Mutations in a minibinder designed against a DUF1805 protein

The target was a DUF1805 domain-containing protein from the PVC group of bacteria, possibly a single domain of the full protein. The binder was a 73-residue helical miniprotein.

Target sequence: MKPALEDISLQELEVEGCRLHALRFILQGVPCLLVAGESAFVGCGAFDIHTFGRLGVPAAKVMGVSTIEDLLEATIAESNDLARKRGVVEGMSVKAAARLL

Starting binder: VDEELVEKILRVIEKAFAKAYAKASTSENPLEKWKKAVEMIIKAVKKMAEAAEEGDEEAIEEIEEEMIEMFED

Folding the sequences together gives this model.
């Protein structure tokens, strides 16, 4: 029987002079990652960014990451409309987008 | 892996994060308010994971309601 939630970590990060909060946990073997700035999120593929958009939150996602370090180096695969309006668009690295989060 | 449980937990987490973030974004101190909300959500998710491991469905529902209510007022 697997535990429902493992390896929970919450860290403060400084990326390009910007403070971000990074959350990682494993939910029944699925790595779930989210990085939050003051105004927007970037998450792994486990999170539905369109749900965030419907609830008023700018969000973008990356694919194929399992650590926060991987997420920061990753390229944004998809952005919801609110994130695009902030300039957080597909093809940006997460690090490059940090000032817009 | 109980895929239905994983899906349920993720959908609750998404709603809680979105609600907390929307409230934080309109506050005087958005990142600080968001940080506190995340800490509360993490504690609730830990409790939900423990309840799920014990098979206590009533506890899971109570924690879900608490998480959603955290960010209504």
């Amino acid at each position: 029987m697997k535990p429902a939630l493992e390896d929970i970590s919450l860290q403060e990060l400084e990326v390009e002079g910007c403070r971000l909060h990074a959350l990682r946990f494993i939910l029944q073997g699925v790595p779930c990652l989210l990085v939050a700035g003051e105004s927007a999120f970037v998450g792994c593929g486990a999170f539905d960014i369109h749900t965030f958009g419907r609830l008023g939150v700018p969000a973008a996602k990356v694919m194929g990451v399992s650590t926060i370090e991987d997420l920061l180096e990753a390229t944004i695969a998809e952005s919801n409309d609110l994130a695009r309006k902030r300039g957080v668009v597909e093809g940006m690295s997460v690090k490059a987008a940090a000032r817009l989060l | 892996v109980d895929e239905e449980l994983v899906e349920k937990i993720l959908r609750v987490i998404e709603k809680a994060f979105a609600k907390a973030y929307a409230k934080a974004s309109t506050s005087e101190n958005p990142l600080e308010k968001w940080k506190k909300a995340v800490e509360m959500i993490i504690k609730a998710v830990k409790k939900m994971a423990e309840a799920a491991e014990e098979g206590d469905e009533e506890a899971i529902e109570e924690i879900e309601e608490e998480m959603i209510e955290m960010f209504e007022d």

The site on the target comprised an N-terminal stretch (M1 to I8), a largely hydrophobic strand surface (including L23, F25, L27, L34 and F41), loops around G37–A40, A46–D48 and V57, and a helix bearing F52 and L55. Binder helices 1 and 2 lay against it. All structures and outcomes were computational predictions, and none was measured. Each mutant was made from, and compared with, the best binder up to that point, called the working design.

1. E14N strengthened predicted binding. In helix 1, the glutamate had hydrogen-bonded to the backbone of target D48 and touched target F52. Asparagine kept the bond, added one to the target A46 backbone and exchanged F52 for F47. A short, neutral amide probably suited this loop better than a negative charge beside an aspartate. The mutant became the working design.

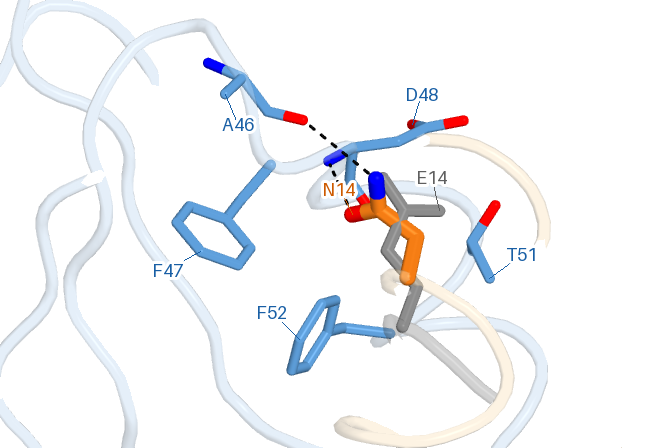
E14N beside target A46, F47, D48, T51 and F52, with the old side chain gray, the new one orange and target residues blue. Here and below, any dashes link polar atoms that lie close in one sampled model; the text counts only contacts that most of the models share.

2. With L10V and A49E, predicted affinity fell. The shorter valine in helix 1 only grazed target L27 and A46, against which leucine had packed. In helix 2, glutamate added contact with target P3 and hydrogen bonds to the A4 and L5 backbone. Lost packing or a charge among nonpolar residues may have outweighed those bonds. Neither mutation was kept.

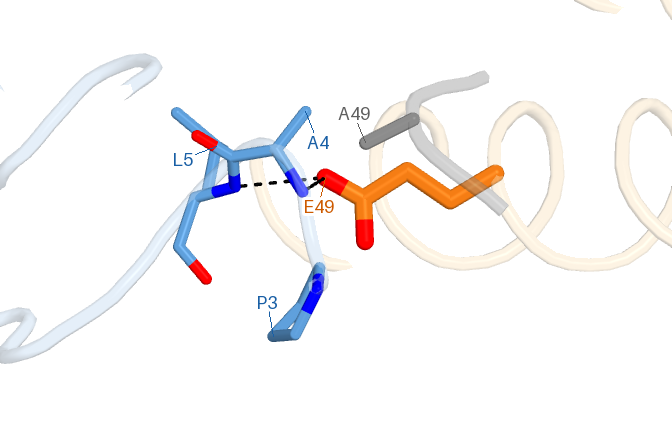
A49E with target P3, A4 and L5.

3. L31V came out behind in the prediction and was discarded. Near the start of helix 2, leucine had spanned target R19, H21, G37 and E38, whereas valine reached only H21 and E38. A short side chain branched next to the backbone may have fitted poorly here.

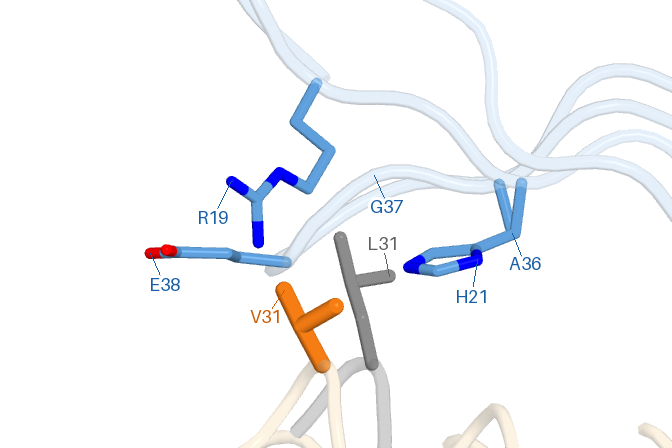
L31V with target R19, H21, A36, G37 and E38.

4. S25M and E54K together raised predicted affinity, and both were carried forward. Late in helix 1, serine had scarcely reached target E38, while methionine extended to target S39, V57 and P58. Position 54 had no stable target contact in either form. The new nonpolar packing was therefore the likelier cause, although it was not tested alone.

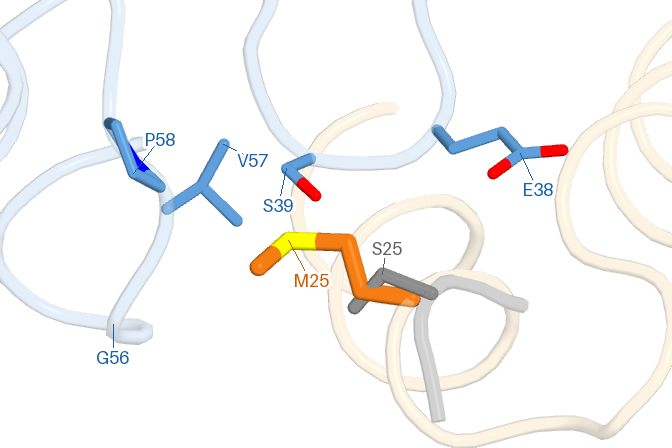
S25M with target E38, S39, G56, V57 and P58.

5. Predicted binding was weaker with F17I and E53K, which were dropped. The phenylalanine in helix 1 had rested on target L23, F25, L34 and F47. Isoleucine gained F52 but lost L23 and F25, suggesting that it was too small to cover this hydrophobic surface. In helix 2, lysine also gave up the glutamate's contact with target M1.

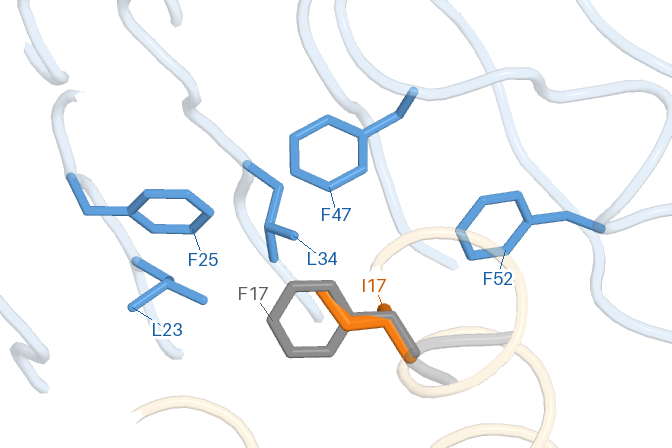
F17I with target L23, F25, L34, F47 and F52.

6. Y21R lowered predicted affinity and was not retained. The tyrosine in helix 1 had packed against target A36, S39, A40, F41 and V57 and hydrogen-bonded to the backbone of G37, S39 and A40. Arginine bonded to the G37 and E38 backbone but packed only on V57. Polar bonds apparently did not make up for leaving this pocket poorly filled.

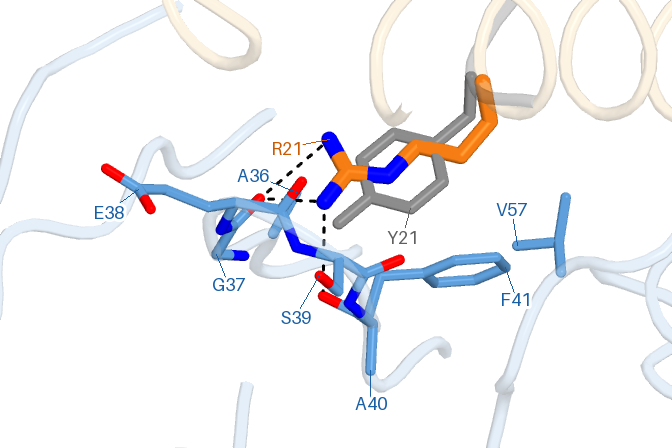
Y21R with target A36, the G37–A40 loop, F41 and V57.

7. The mutant carrying V1M and K15I came out ahead in the prediction and became the working design. At the binder's N-terminus, valine had brushed target Q28, whereas methionine settled against target A4. Position 15 stayed at the fringe of target T51 and L55. These small differences did not clearly explain the gain.

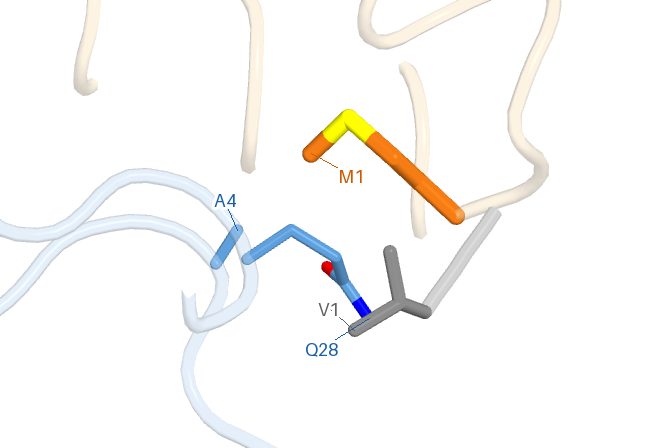
V1M with target A4 and Q28, the old binder overlaid on the new pose.

8. Y21E with E53K weakened predicted binding, and both were set aside. Glutamate lost the tyrosine's hydrogen bonds and all its packing except that on target V57. Lysine 53 added contact with target A4 and a bond to the target K2 backbone. As with arginine, a charged residue at binder position 21 seemed a poor match for the pocket.

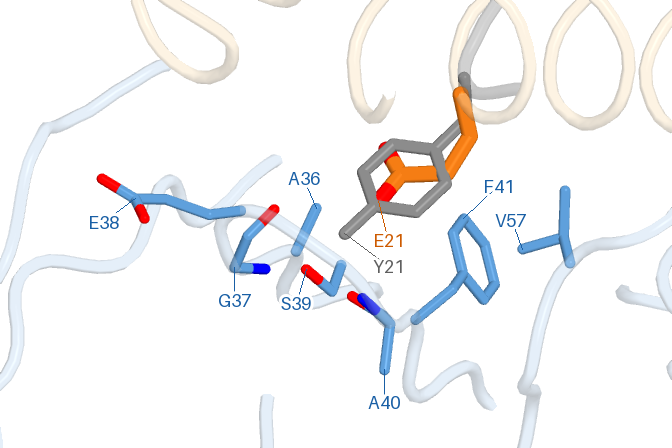
Y21E with target A36, the G37–A40 loop, F41 and V57.

9. Predicted affinity rose with V6Y, Y21M and I42M, and all three entered the working design. Tyrosine 6, in helix 1, added target V30 to existing contacts with L27 and Q28. Methionine 21 lost the hydrogen bonds and target F41 but still packed against A36, S39, A40 and V57. In helix 2, methionine 42 extended the isoleucine's contacts with target I8 and F25 to L5 and L23. Broader hydrophobic coverage was a plausible cause, but no single mutation could be credited.

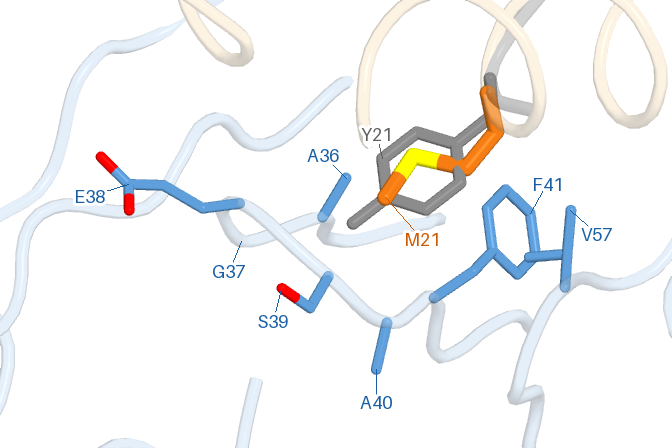
Y21M with target A36, the G37–A40 loop, F41 and V57.

10. M1H and M21Y gave weaker predicted binding and were not adopted. Histidine lost the methionine's contact with target Q28. Tyrosine 21 recovered its backbone hydrogen bonds and target F41, but binder A18 lost target L55 and binder M42 lost target L23. The pairing left open whether tyrosine itself was less favorable than methionine.

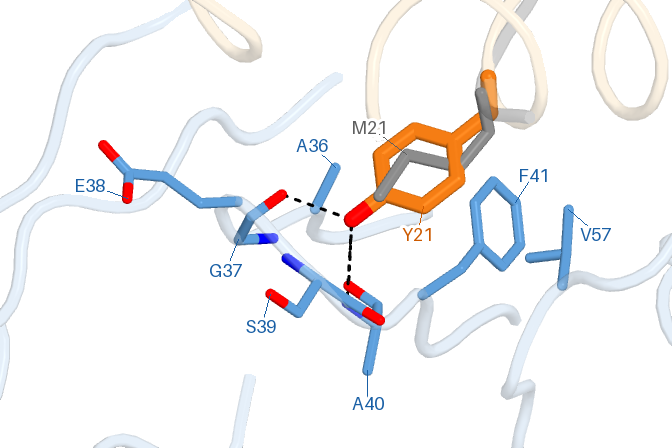
M21Y with target A36, the G37–A40 loop, F41 and V57.

11. With L31I and E39V, predicted affinity fell sharply, so the working design stood. Like valine earlier, isoleucine 31 kept target H21 and E38 but lost R19 and G37. Position 39, in helix 2, lost only a marginal contact with target L10. Both new residues branch at the β-carbon, which helices tend to disfavor, and this may have contributed.

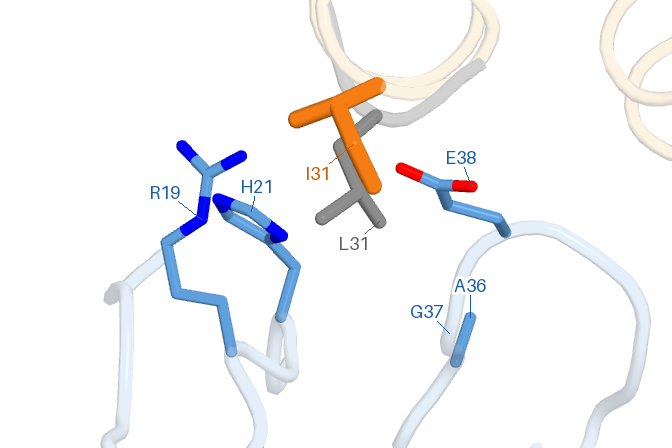
L31I with target R19, H21, A36, G37 and E38.

12. A22I, M42F and V45I came out far behind in the prediction and were discarded. Phenylalanine 42 and isoleucine 45 touched the same target residues as their predecessors. In helix 1, isoleucine 22 packed against target V57, while binder M25 lost V57 and P58. The added bulk may have displaced this neighbor, although crowding in helix 2 was also possible.

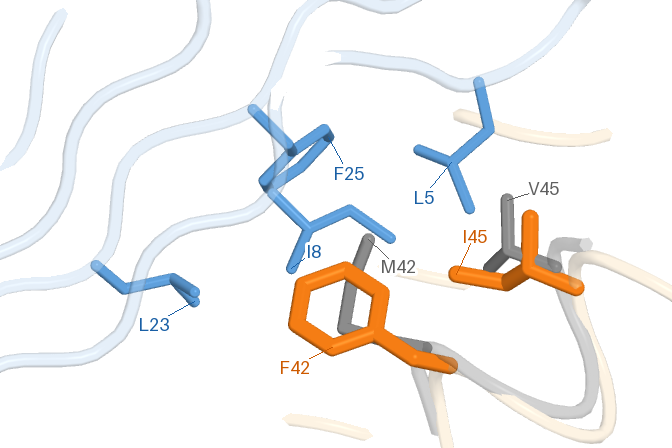
M42F and V45I with target L5, I8, L23 and F25.

13. Predicted binding was much weaker with I13V, A22P and K35Y, and none was kept. The binder shifted on the target, its residue 13 moving from target F25 to L27 and its Y6 losing target L27 and Q28. Tyrosine 35 traded the lysine's salt bridge to target E12 and contact with H21 for packing on I8 and L10. Proline 22 touched target V57 but, lacking a backbone NH, may have distorted helix 1.

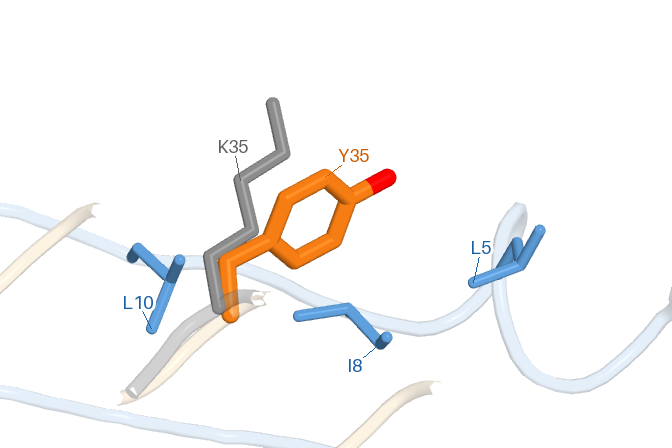
K35Y with target L5, I8 and L10, the old binder overlaid on the new pose.

14. Y6L and A18F caused a large fall in predicted affinity and were dropped. No reliable binding pose emerged, so new contacts could not be assigned. Alanine 18, in helix 1, had sat against target F52 and L55, where a phenyl ring may not have fitted. Removing the tyrosine that covered target L27, Q28 and V30 could also have mattered.

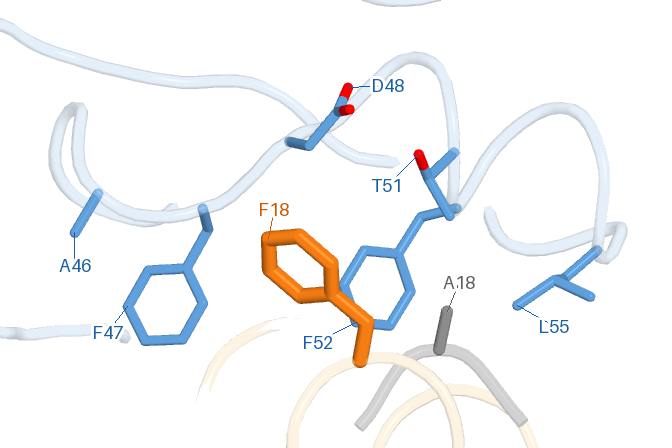
A18F with target A46, F47, D48, T51, F52 and L55.

15. M21I alone greatly weakened predicted binding, and methionine was retained. Isoleucine packed against target F41, F52 and V57 but no longer reached A36, S39 or A40. Hydrophobicity thus seemed insufficient. Tyrosine and methionine both packed into the loop, whereas isoleucine, arginine and glutamate did not.

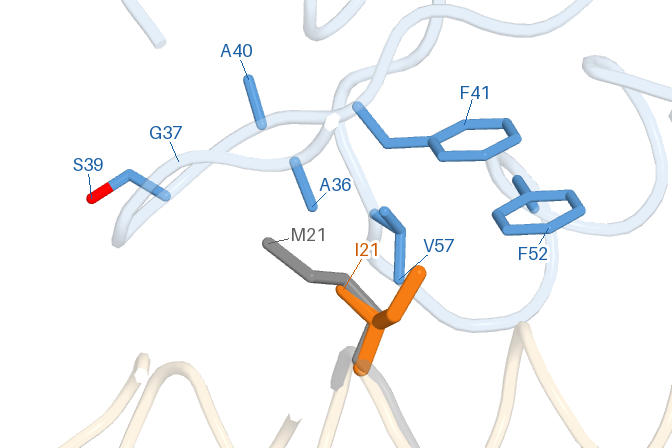
M21I with target A36, G37, S39, A40, F41, F52 and V57.

16. V45L and A49V strengthened predicted binding, giving a new working design. In helix 2, leucine 45 kept target L5 and added F25. Valine 49 packed against target P3, A4 and L5, where alanine had made only glancing contact. Modest nonpolar enlargement probably filled space along the target's N-terminal stretch, though the two effects were not separated.

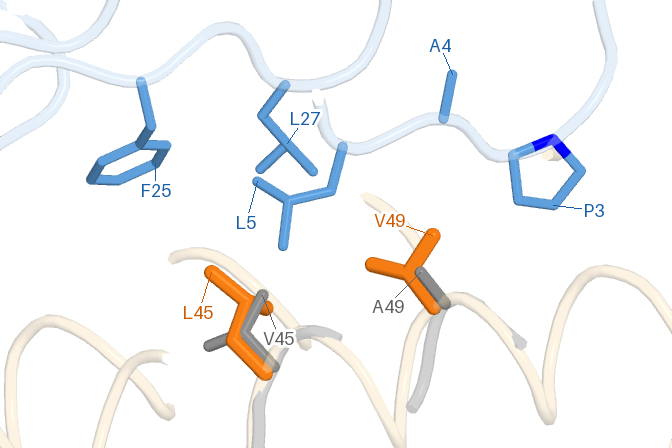
A49V and V45L with target P3, A4, L5, F25 and L27.

17. The combination of M21R, M25Q and W34F came out far behind in the prediction and was not kept. Arginine 21 again bonded to the target G37 and E38 backbone while packing only on V57. Glutamine 25 merely skimmed the loops that methionine had packed against. In helix 2, phenylalanine 34 kept target A36 and F41 but lost H21 and L34. Each mutation reduced packing, so all may have contributed.

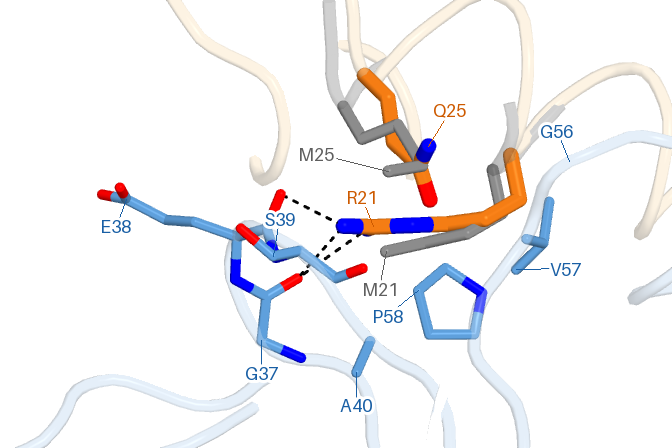
M21R and M25Q with the target G37–A40 loop, G56, V57 and P58.

18. Predicted affinity dropped steeply with E39M and V49R, and both were discarded. Methionine 39 made no lasting target contact. Arginine 49 touched target P3, A4 and L5 as valine had, while binder L45 lost target F25. The contacts hardly explained so large a fall, although a charge at position 49 had also accompanied the loss seen with glutamate.

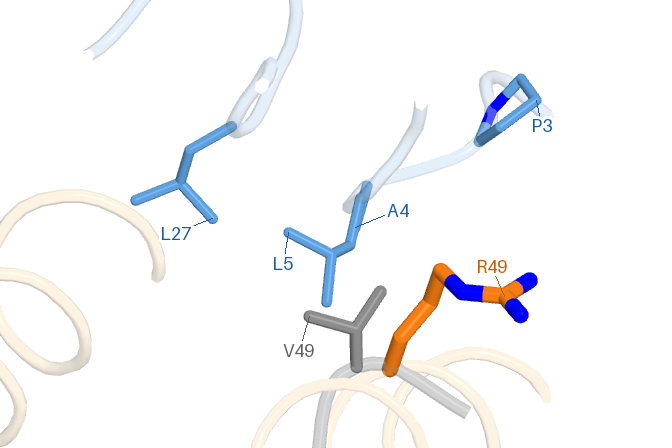
V49R with target P3, A4, L5 and L27.

19. L10I and L31S left predicted binding essentially unchanged, and the working design was kept. Binder position 10 remained at the edge of target L27 and A46. Serine 31 lost target R19, G37 and E38 but hydrogen-bonded to H21. Leucine's broad packing was therefore not essential. The new bond, or the absence of β-branching, may have distinguished serine from valine and isoleucine.

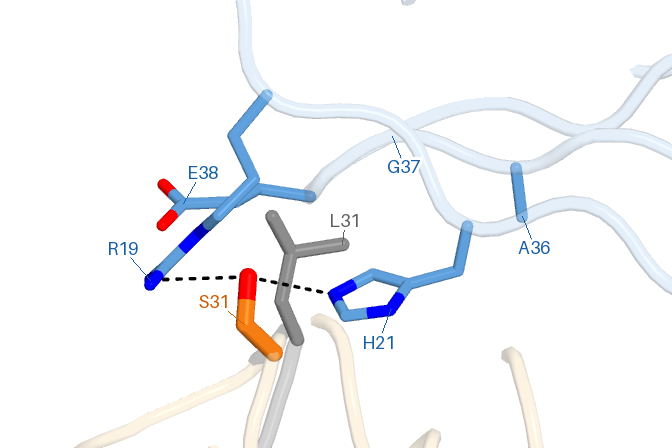
L31S with target R19, H21, A36, G37 and E38.

The best design overall was mutant 16, which carried V1M, V6Y, E14N, K15I, Y21M, S25M, I42M, V45L, A49V and E54K. Its interface was modelled with confidence, and its predicted binding was much stronger than that of the starting binder.

Final binder: MDEELYEKILRVINIAFAKAMAKAMTSENPLEKWKKAVEMIMKALKKMVEAAEKGDEEAIEEIEEEMIEMFED

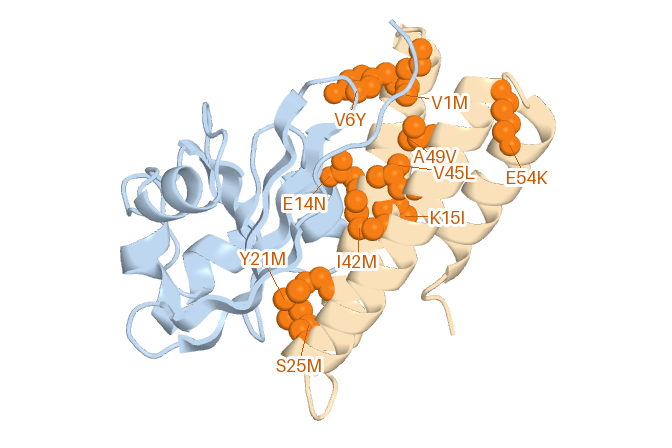
The final complex, with the target pale blue, the binder pale orange and side chains that differ from the start shown as orange spheres.

Taken together, the predictions favored broad nonpolar packing with a precise polar anchor. In helix 1, the anchor was asparagine 14, bonded to the backbone of target A46 and D48. Position 21 called for a side chain able to pack into the pocket at target A36, S39 and A40, such as methionine or tyrosine. The favored design also placed tyrosine 6 by target L27 and Q28, phenylalanine 17 on target L23, L34 and F47, and methionine 25 on target V57 and P58. In helix 2, tryptophan 34 covered target L34, A36 and F41, while methionine 42, leucine 45 and valine 49 formed a hydrophobic ridge along target P3–L5, I8 and F25. Binder position 31 accepted leucine or, apparently, serine beside target H21.

The predictions disfavored arginine or isoleucine at binder position 21 and valine at 31. On less certain evidence from combined mutations, they also disfavored glutamate at 21, isoleucine at 31, a charge at 49, smaller residues at 17 or 34, and replacement of the small alanines at 18 and 22 with bulky residues or, at 22, proline.